User: The target is calsequestrin from perching birds (Passeriformes), a calcium-storage protein of muscle.

Target sequence: PDGIHIVAFAEGDDPDGFEFLETLKEVARDKRGDPKFSILWIDPDDFPLLVPSWEDTFDIDLSRPQLGVVNGTDPAGSVWMDMEDEEDLPGPEEVLEWLEEVLEGEFGDDEDEDG

Starting minibinder: SSSDFGNFGIFANAGSRLLEAAANGDKDALEEIAKRFTEEQVEIIYEYALARAKVLFEDDEEFEEFEKALKKAVDEIKEMIRELNR

Structure prediction before any mutation:
Amino acid sequence: PDGIHIVAFAEGDDPDGFEFLETLKEVARDKRGDPKFSILWIDPDDFPLLVPSWEDTFDIDLSRPQLGVVNGTDPAGSVWMDMEDEEDLPGPEEVLEWLEEVLEGEFGDDEDEDG
Amino acid sequence: SSSDFGNFGIFANAGSRLLEAAANGDKDALEEIAKRFTEEQVEIIYEYALARAKVLFEDDEEFEEFEKALKKAVDEIKEMIRELNR
Repeated sequence: PDGIHIVAFAEGDDPDGFEFLETLKEVARDKRGDPKFSILWIDPDDFPLLVPSWEDTFDIDLSRPQLGVVNGTDPAGSVWMDMEDEEDLPGPEEVLEWLEEVLEGEFGDDEDEDG
Repeated sequence: SSSDFGNFGIFANAGSRLLEAAANGDKDALEEIAKRFTEEQVEIIYEYALARAKVLFEDDEEFEEFEKALKKAVDEIKEMIRELNR
């Protein structure tokens, strides 16, 4: 809400991308009504100018599925899920656990107070 | 440009507001968007609203129905922008 965004990247025309999108729908269904778990799904093929900028900013590879909690006002405070294993996409439970941990404990107030 | 990171938060937040306004029929919210953004920027905002909507609906029929409502909201915003610029 205040510059924190859950962002997922996956190519819709790719079988892994489709599988990941289905996982994200299940996560969104489980957290229905909770705005801090609202997810932006971005297909990198639809945003070609975004890809080099975000890959450089976050040191990530957008040719593969990615999931992050992005701080829009402080990119260095953003956290990305480790998905280095090519064949292991996270399931809905793994995504939920990761998001809950990032949003509740390690992301929030480890710097200054708001204001 | 429309795709750099510096504008992401602004357009993503406006996309969330557009999605909510379309879901609730909130004409005042559409006017607020029309006052803040150009038609070109509204197209970008629409894409971020779709990005959130795609994840929210389990089946294609529900998504397609909402997509129509969202497109109508975008068309209304564009018409409001044109009237403001007269």

Where does the binder sit?

Model: It covers the target's strand around Leu40 and Trp41 and the neighboring helices. From binder helix 1, Phe5 and Phe8 meet a hydrophobic patch around target Trp54, while helix 3 runs along the strand. All structures and changes in binding described here are computed, not measured. Each step mutates the best design so far, called the template.

User: What does L18F do?

Model: Computed binding goes down sharply, and no reliable pose emerges. Binder Leu18, in helix 1, has no steady target contact, so the larger ring may disturb the binder's own packing.

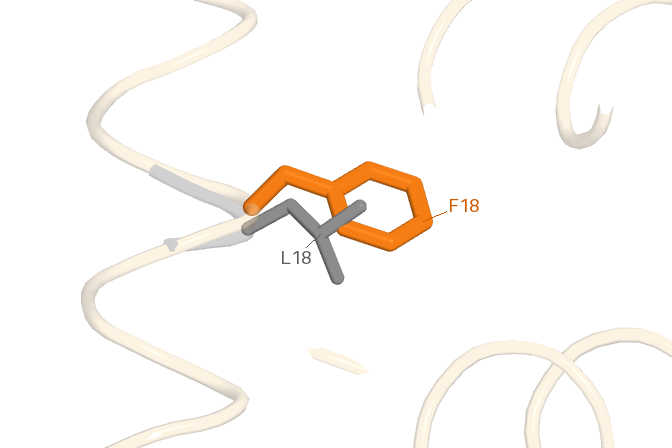
L18F overlaid on the earlier pose, with the old side chain gray and the new one orange; target residues, otherwise blue, are too distant to appear. Each close-up shows one of several predicted models, with close polar atoms joined by dashes; the discussion ignores those that don't recur across predictions.

User: And N13E+L56Y?

Model: The modelled interaction gets stronger, and the pair enters the template. In binder helix 3, Leu56 has no lasting contact, whereas Tyr56 reaches target Ala28 and Arg32. Binder position 13 only grazes target His5 either way. The tyrosine looks the likelier contributor, but neither mutation is tested alone.

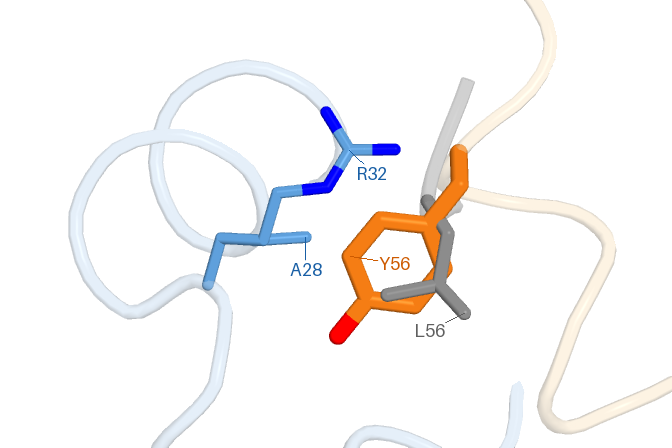
L56Y beside target Ala28 and Arg32.

User: What about A51G?

Model: The calculation favors it, so it is kept. This helix 3 position retains its backbone hydrogen bond to target Trp41, while binder Val55 shifts from target Lys25 and Ala28 toward Leu24. Losing the methyl may let the helix settle closer to the strand.

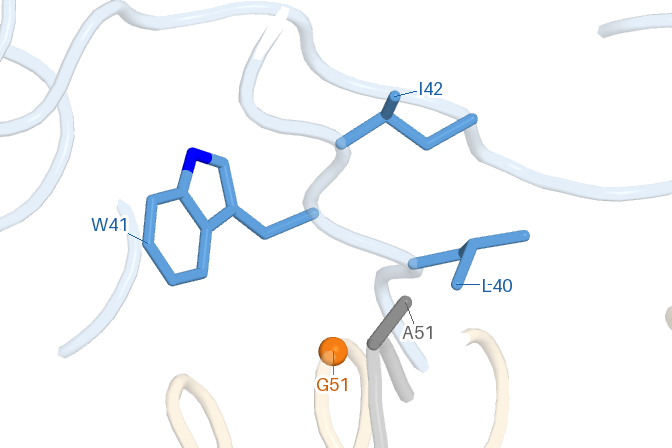
A51G with target Leu40, Trp41 and Ile42.

User: How does F5S+V55A fare?

Model: It is far less likely to bind, by the model, which cannot place it confidently. Binder Phe5 normally nestles among target Trp54, Phe58, Val70 and Pro75, and binder Val55 against target Leu24, Ile39 and Trp41. Both mutations remove hydrophobic surface, and either could be responsible.

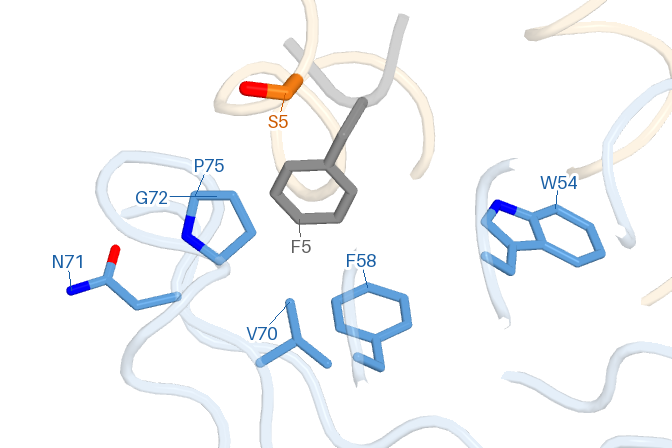
F5S amid target Trp54, Phe58, Val70 and Pro75.

User: And F5A by itself?

Model: The modelled interaction gets much weaker. Binder Ala5 touches target Ser53 and Trp54 but no longer reaches Phe58, Val70 or Pro75. A methyl group probably leaves the pocket largely empty.

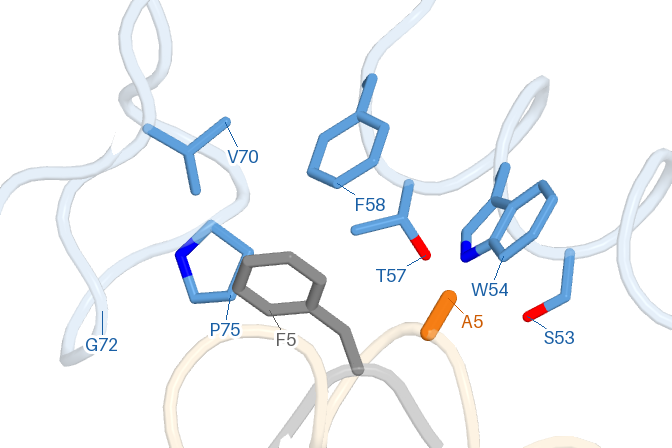
F5A with target Ser53, Trp54, Phe58 and Val70.

User: What happens with K54E?

Model: It is strongly disfavored by the calculation, with no dependable pose. Binder Lys54, in helix 3, lies against target Trp41 and near target Lys25, so reversing its charge might seem helpful. Perhaps the lysine's packing on the ring matters more, or this acidic target repels another carboxylate.

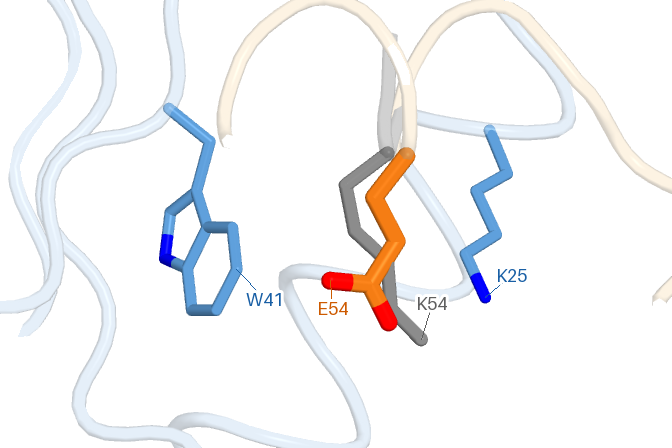
K54E overlaid on the earlier pose, near target Lys25 and Trp41.

User: What about A12Q?

Model: Computed binding drops steeply. Binder Ala12, in helix 1, rests against target His5. Glutamine adds a hydrogen bond to that histidine, but binder Arg52 loses its own, and binder Phe8 leaves target Val70. The longer side chain seems to disrupt a better arrangement.

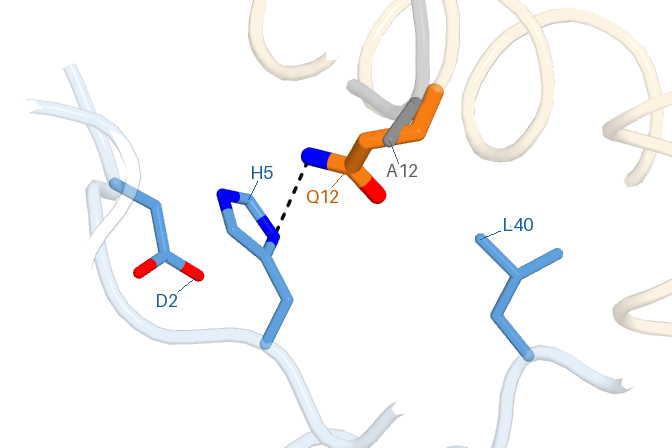
A12Q with target Asp2, His5 and Leu40.

User: And F5L+V55I?

Model: This pair is less likely to bind, by the model. Binder Leu5 keeps target Trp54, Phe58 and Pro75 and adds Thr57, but loses Val70, Asn71 and Gly72. Binder Ile55 keeps valine's partners and adds target Lys25. Poorer pocket filling is plausible, though the two effects are not separated.

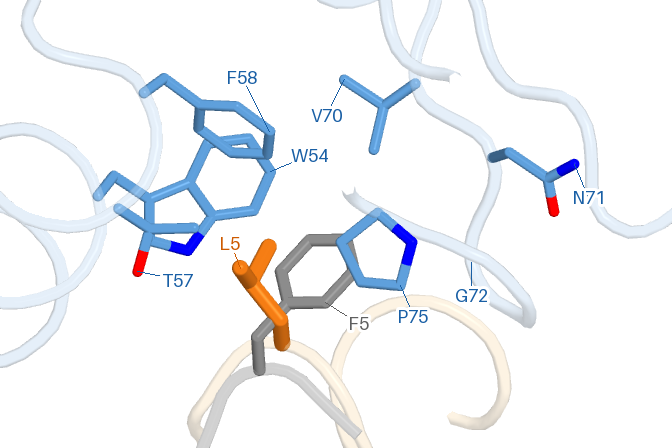
F5L among target Trp54, Thr57, Phe58, Val70 and Pro75.

User: What does S2N do?

Model: Computed binding goes up, and the template takes it on. Neither residue at this binder loop position touches the target steadily. Binder Tyr48 picks up target Ile42, but the contacts offer no clear explanation.

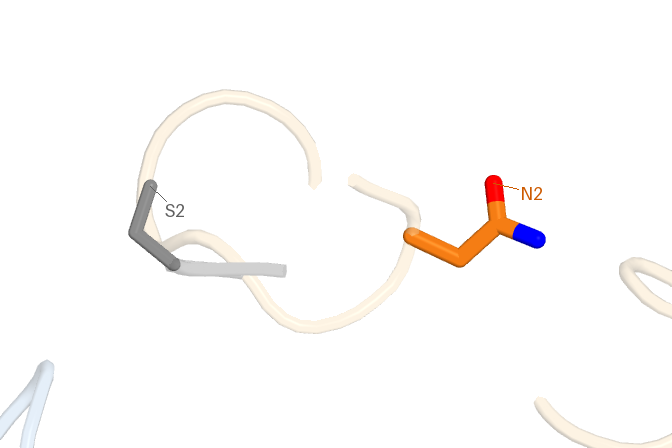
S2N with the old binder overlaid on the new pose and no target residue near enough to draw.

User: How about G51V?

Model: The calculation heavily disfavors it and finds no convincing pose. Binder Gly51 bonds backbone to backbone with target Trp41, and a branched side chain probably blocks that approach. This fits glycine's advantage over alanine.

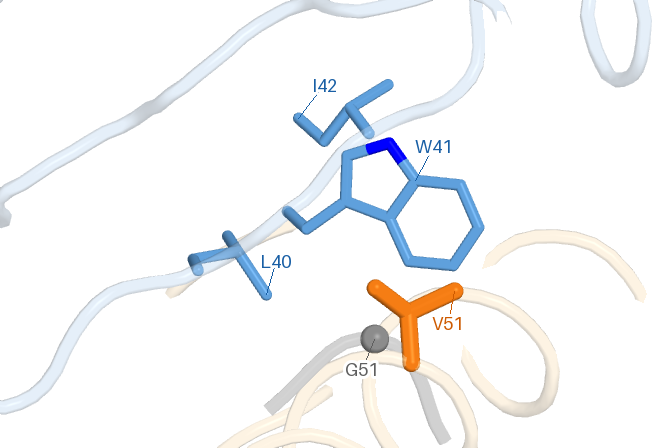
G51V beside target Leu40, Trp41 and Ile42.

User: And D4P+Y48M?

Model: The modelled interaction weakens. Binder Tyr48, in helix 3, covers target Leu40, Ile42 and Phe47, whereas methionine meets Leu40 and Trp54. In the binder's loop, Pro4 only brushes the target, much like aspartate, while neighboring Ser3 loses target Leu49 and binder Phe5 loses target Trp54. The missing ring or a stiffer loop could be to blame.

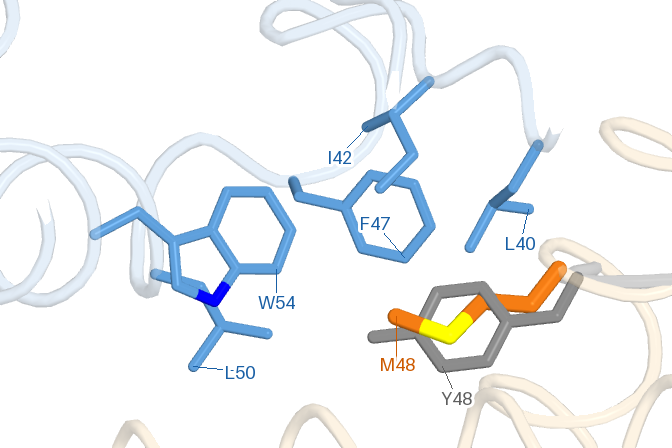
Y48M with target Leu40, Ile42, Phe47 and Trp54.

User: What comes of A12G?

Model: The design becomes much less likely to bind, by the model, and its placement is uncertain. Glycine removes the methyl resting on target His5 and may also loosen binder helix 1.

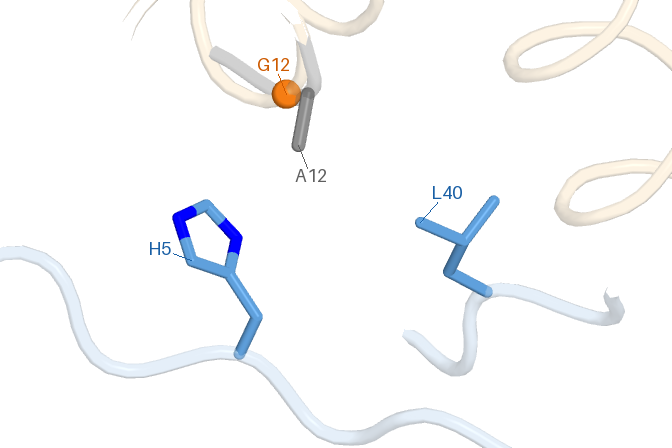
A12G overlaid on the earlier pose, near target His5 and Leu40.

User: What about S3W+E47Q?

Model: The pair is favored by the calculation and carried forward. In the binder's loop, Ser3 touches only target Leu49, while Trp3 spreads across Phe47, Leu49 and Leu50. Binder Gln47 lies against target Phe47 as glutamate does, but without a negative charge. Hydrophobic coverage and reduced repulsion could both contribute. Binder Val55 now sits against target Lys25 and Ala28.

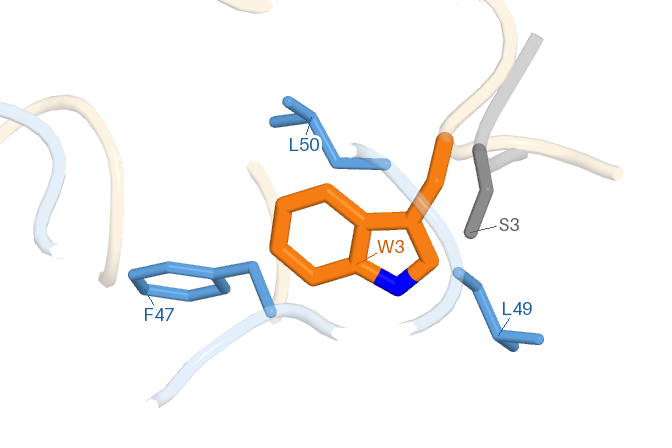
S3W with target Phe47, Leu49 and Leu50.

User: And S1D+E58K?

Model: Computed binding falls a long way, leaving no trustworthy pose. Binder Glu58, in a loop, forms a salt bridge with target Arg29, which lysine would be expected to repel. Binder Ser1 hardly touches target Leu49, but a cost from aspartate there cannot be excluded.

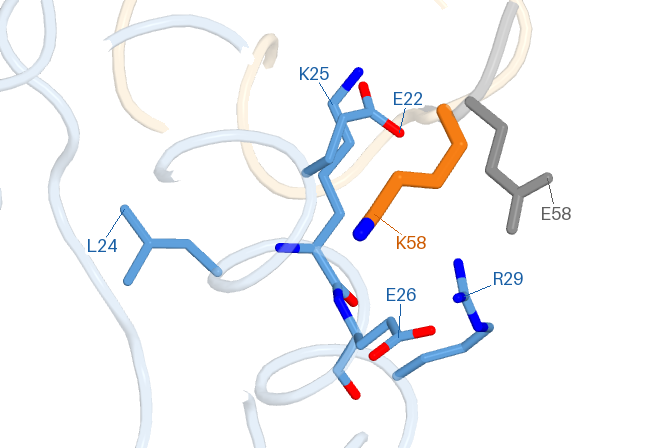
E58K overlaid on the earlier pose, near target Lys25, Glu26 and Arg29.

User: How does A12S+V55Y do?

Model: The modelled interaction gets far weaker, with no well-defined pose. Tyrosine may be too bulky for valine's place against target Lys25 and Ala28. Serine also alters binder Ala12, which now skims target His5 and Leu40 and is already known to be sensitive, so the cause is ambiguous.

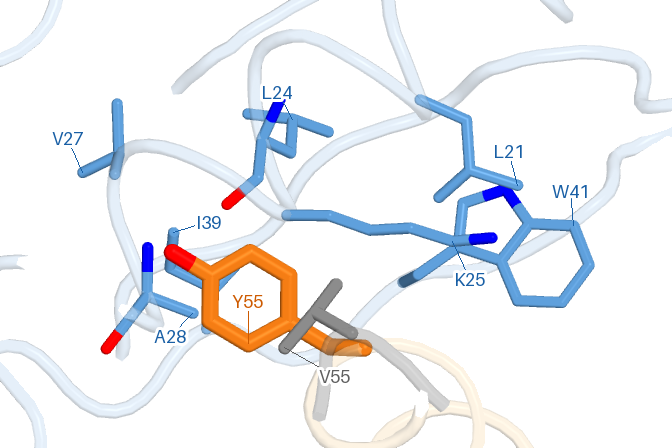
V55Y overlaid on the earlier pose, among target Leu24, Lys25, Ala28, Ile39 and Trp41.

User: And V55M?

Model: The calculation disfavors it. Binder Met55 keeps target Lys25 and reaches Leu24 and Ile39, but gives up Ala28. Compact valine may fit better than a long, flexible chain.

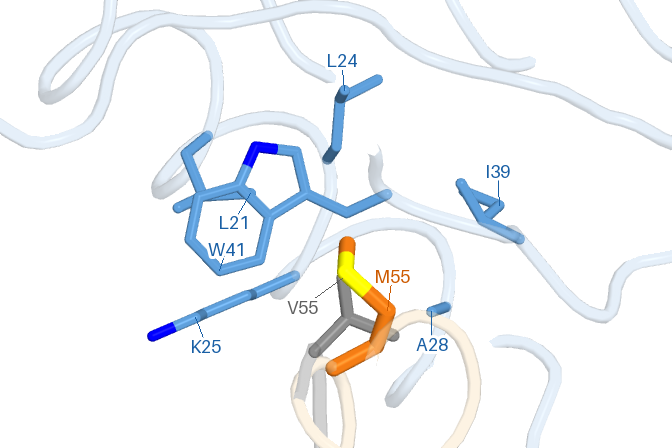
V55M with target Leu24, Lys25, Ala28 and Ile39.

User: What does W3F+R52I do?

Model: Computed binding goes down. Binder Phe3 keeps tryptophan's partners. In binder helix 3, Ile52 still touches target Leu40 but cannot make arginine's hydrogen bonds to His5 and Ser38. That loss is a likely cause, although the smaller ring may also matter.

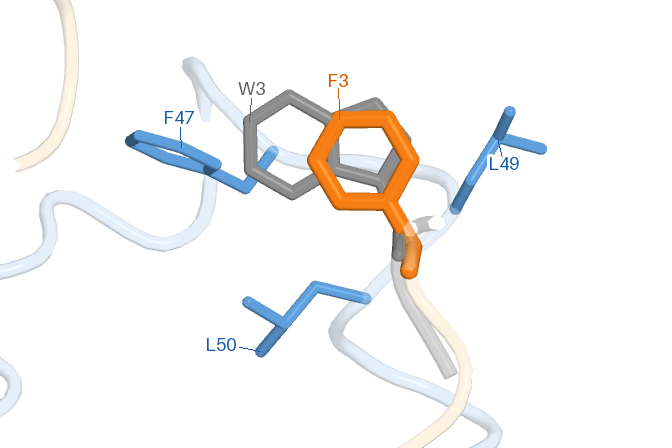
W3F beside target Phe47, Leu49 and Leu50.

User: Which design comes out best, and what does this target want?

Model: The template carrying S2N+S3W+N13E+E47Q+A51G+L56Y does best. By the model, it is far more likely to bind than the starting design, and its interface is predicted with confidence.

Final sequence: SNWDFGNFGIFAEAGSRLLEAAANGDKDALEEIAKRFTEEQVEIIYQYALGRAKVYFEDDEEFEEFEKALKKAVDEIKEMIRELNR

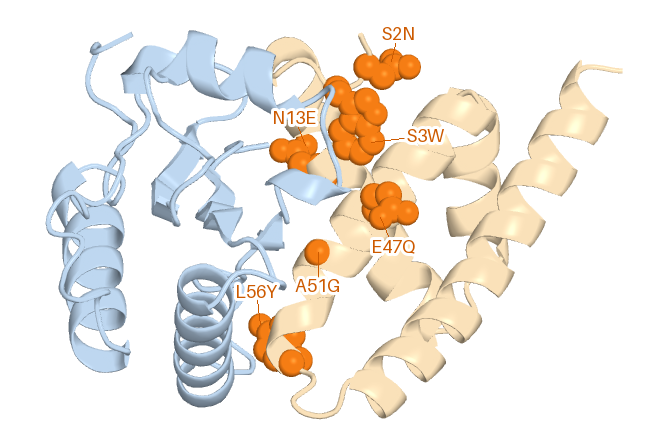
The whole final complex, with the target pale blue, the binder pale orange and side chains that differ from the start as orange spheres.

The predictions favor aromatic side chains on the target's hydrophobic patches: binder Phe5 in the pocket by target Trp54 and Phe58, and binder Phe8 and Tyr48 over target Leu40. Binder Trp3 and Tyr56 extend this coverage, though each arrives with another mutation.

Where the chains come close, they favor small binder residues: Gly51 against the backbone of target Trp41, Ala12 beside target His5, and Val55 against the target's helix. The best design also keeps binder Arg52 bonded to target His5 and Ser38, binder Lys54 on target Trp41, and binder Glu58 paired with target Arg29.

In the binder, the predictions argue against shrinking Phe5, enlarging positions 18, 51 or 55, replacing Ala12, and reversing the charge of Lys54 or, less certainly, Glu58.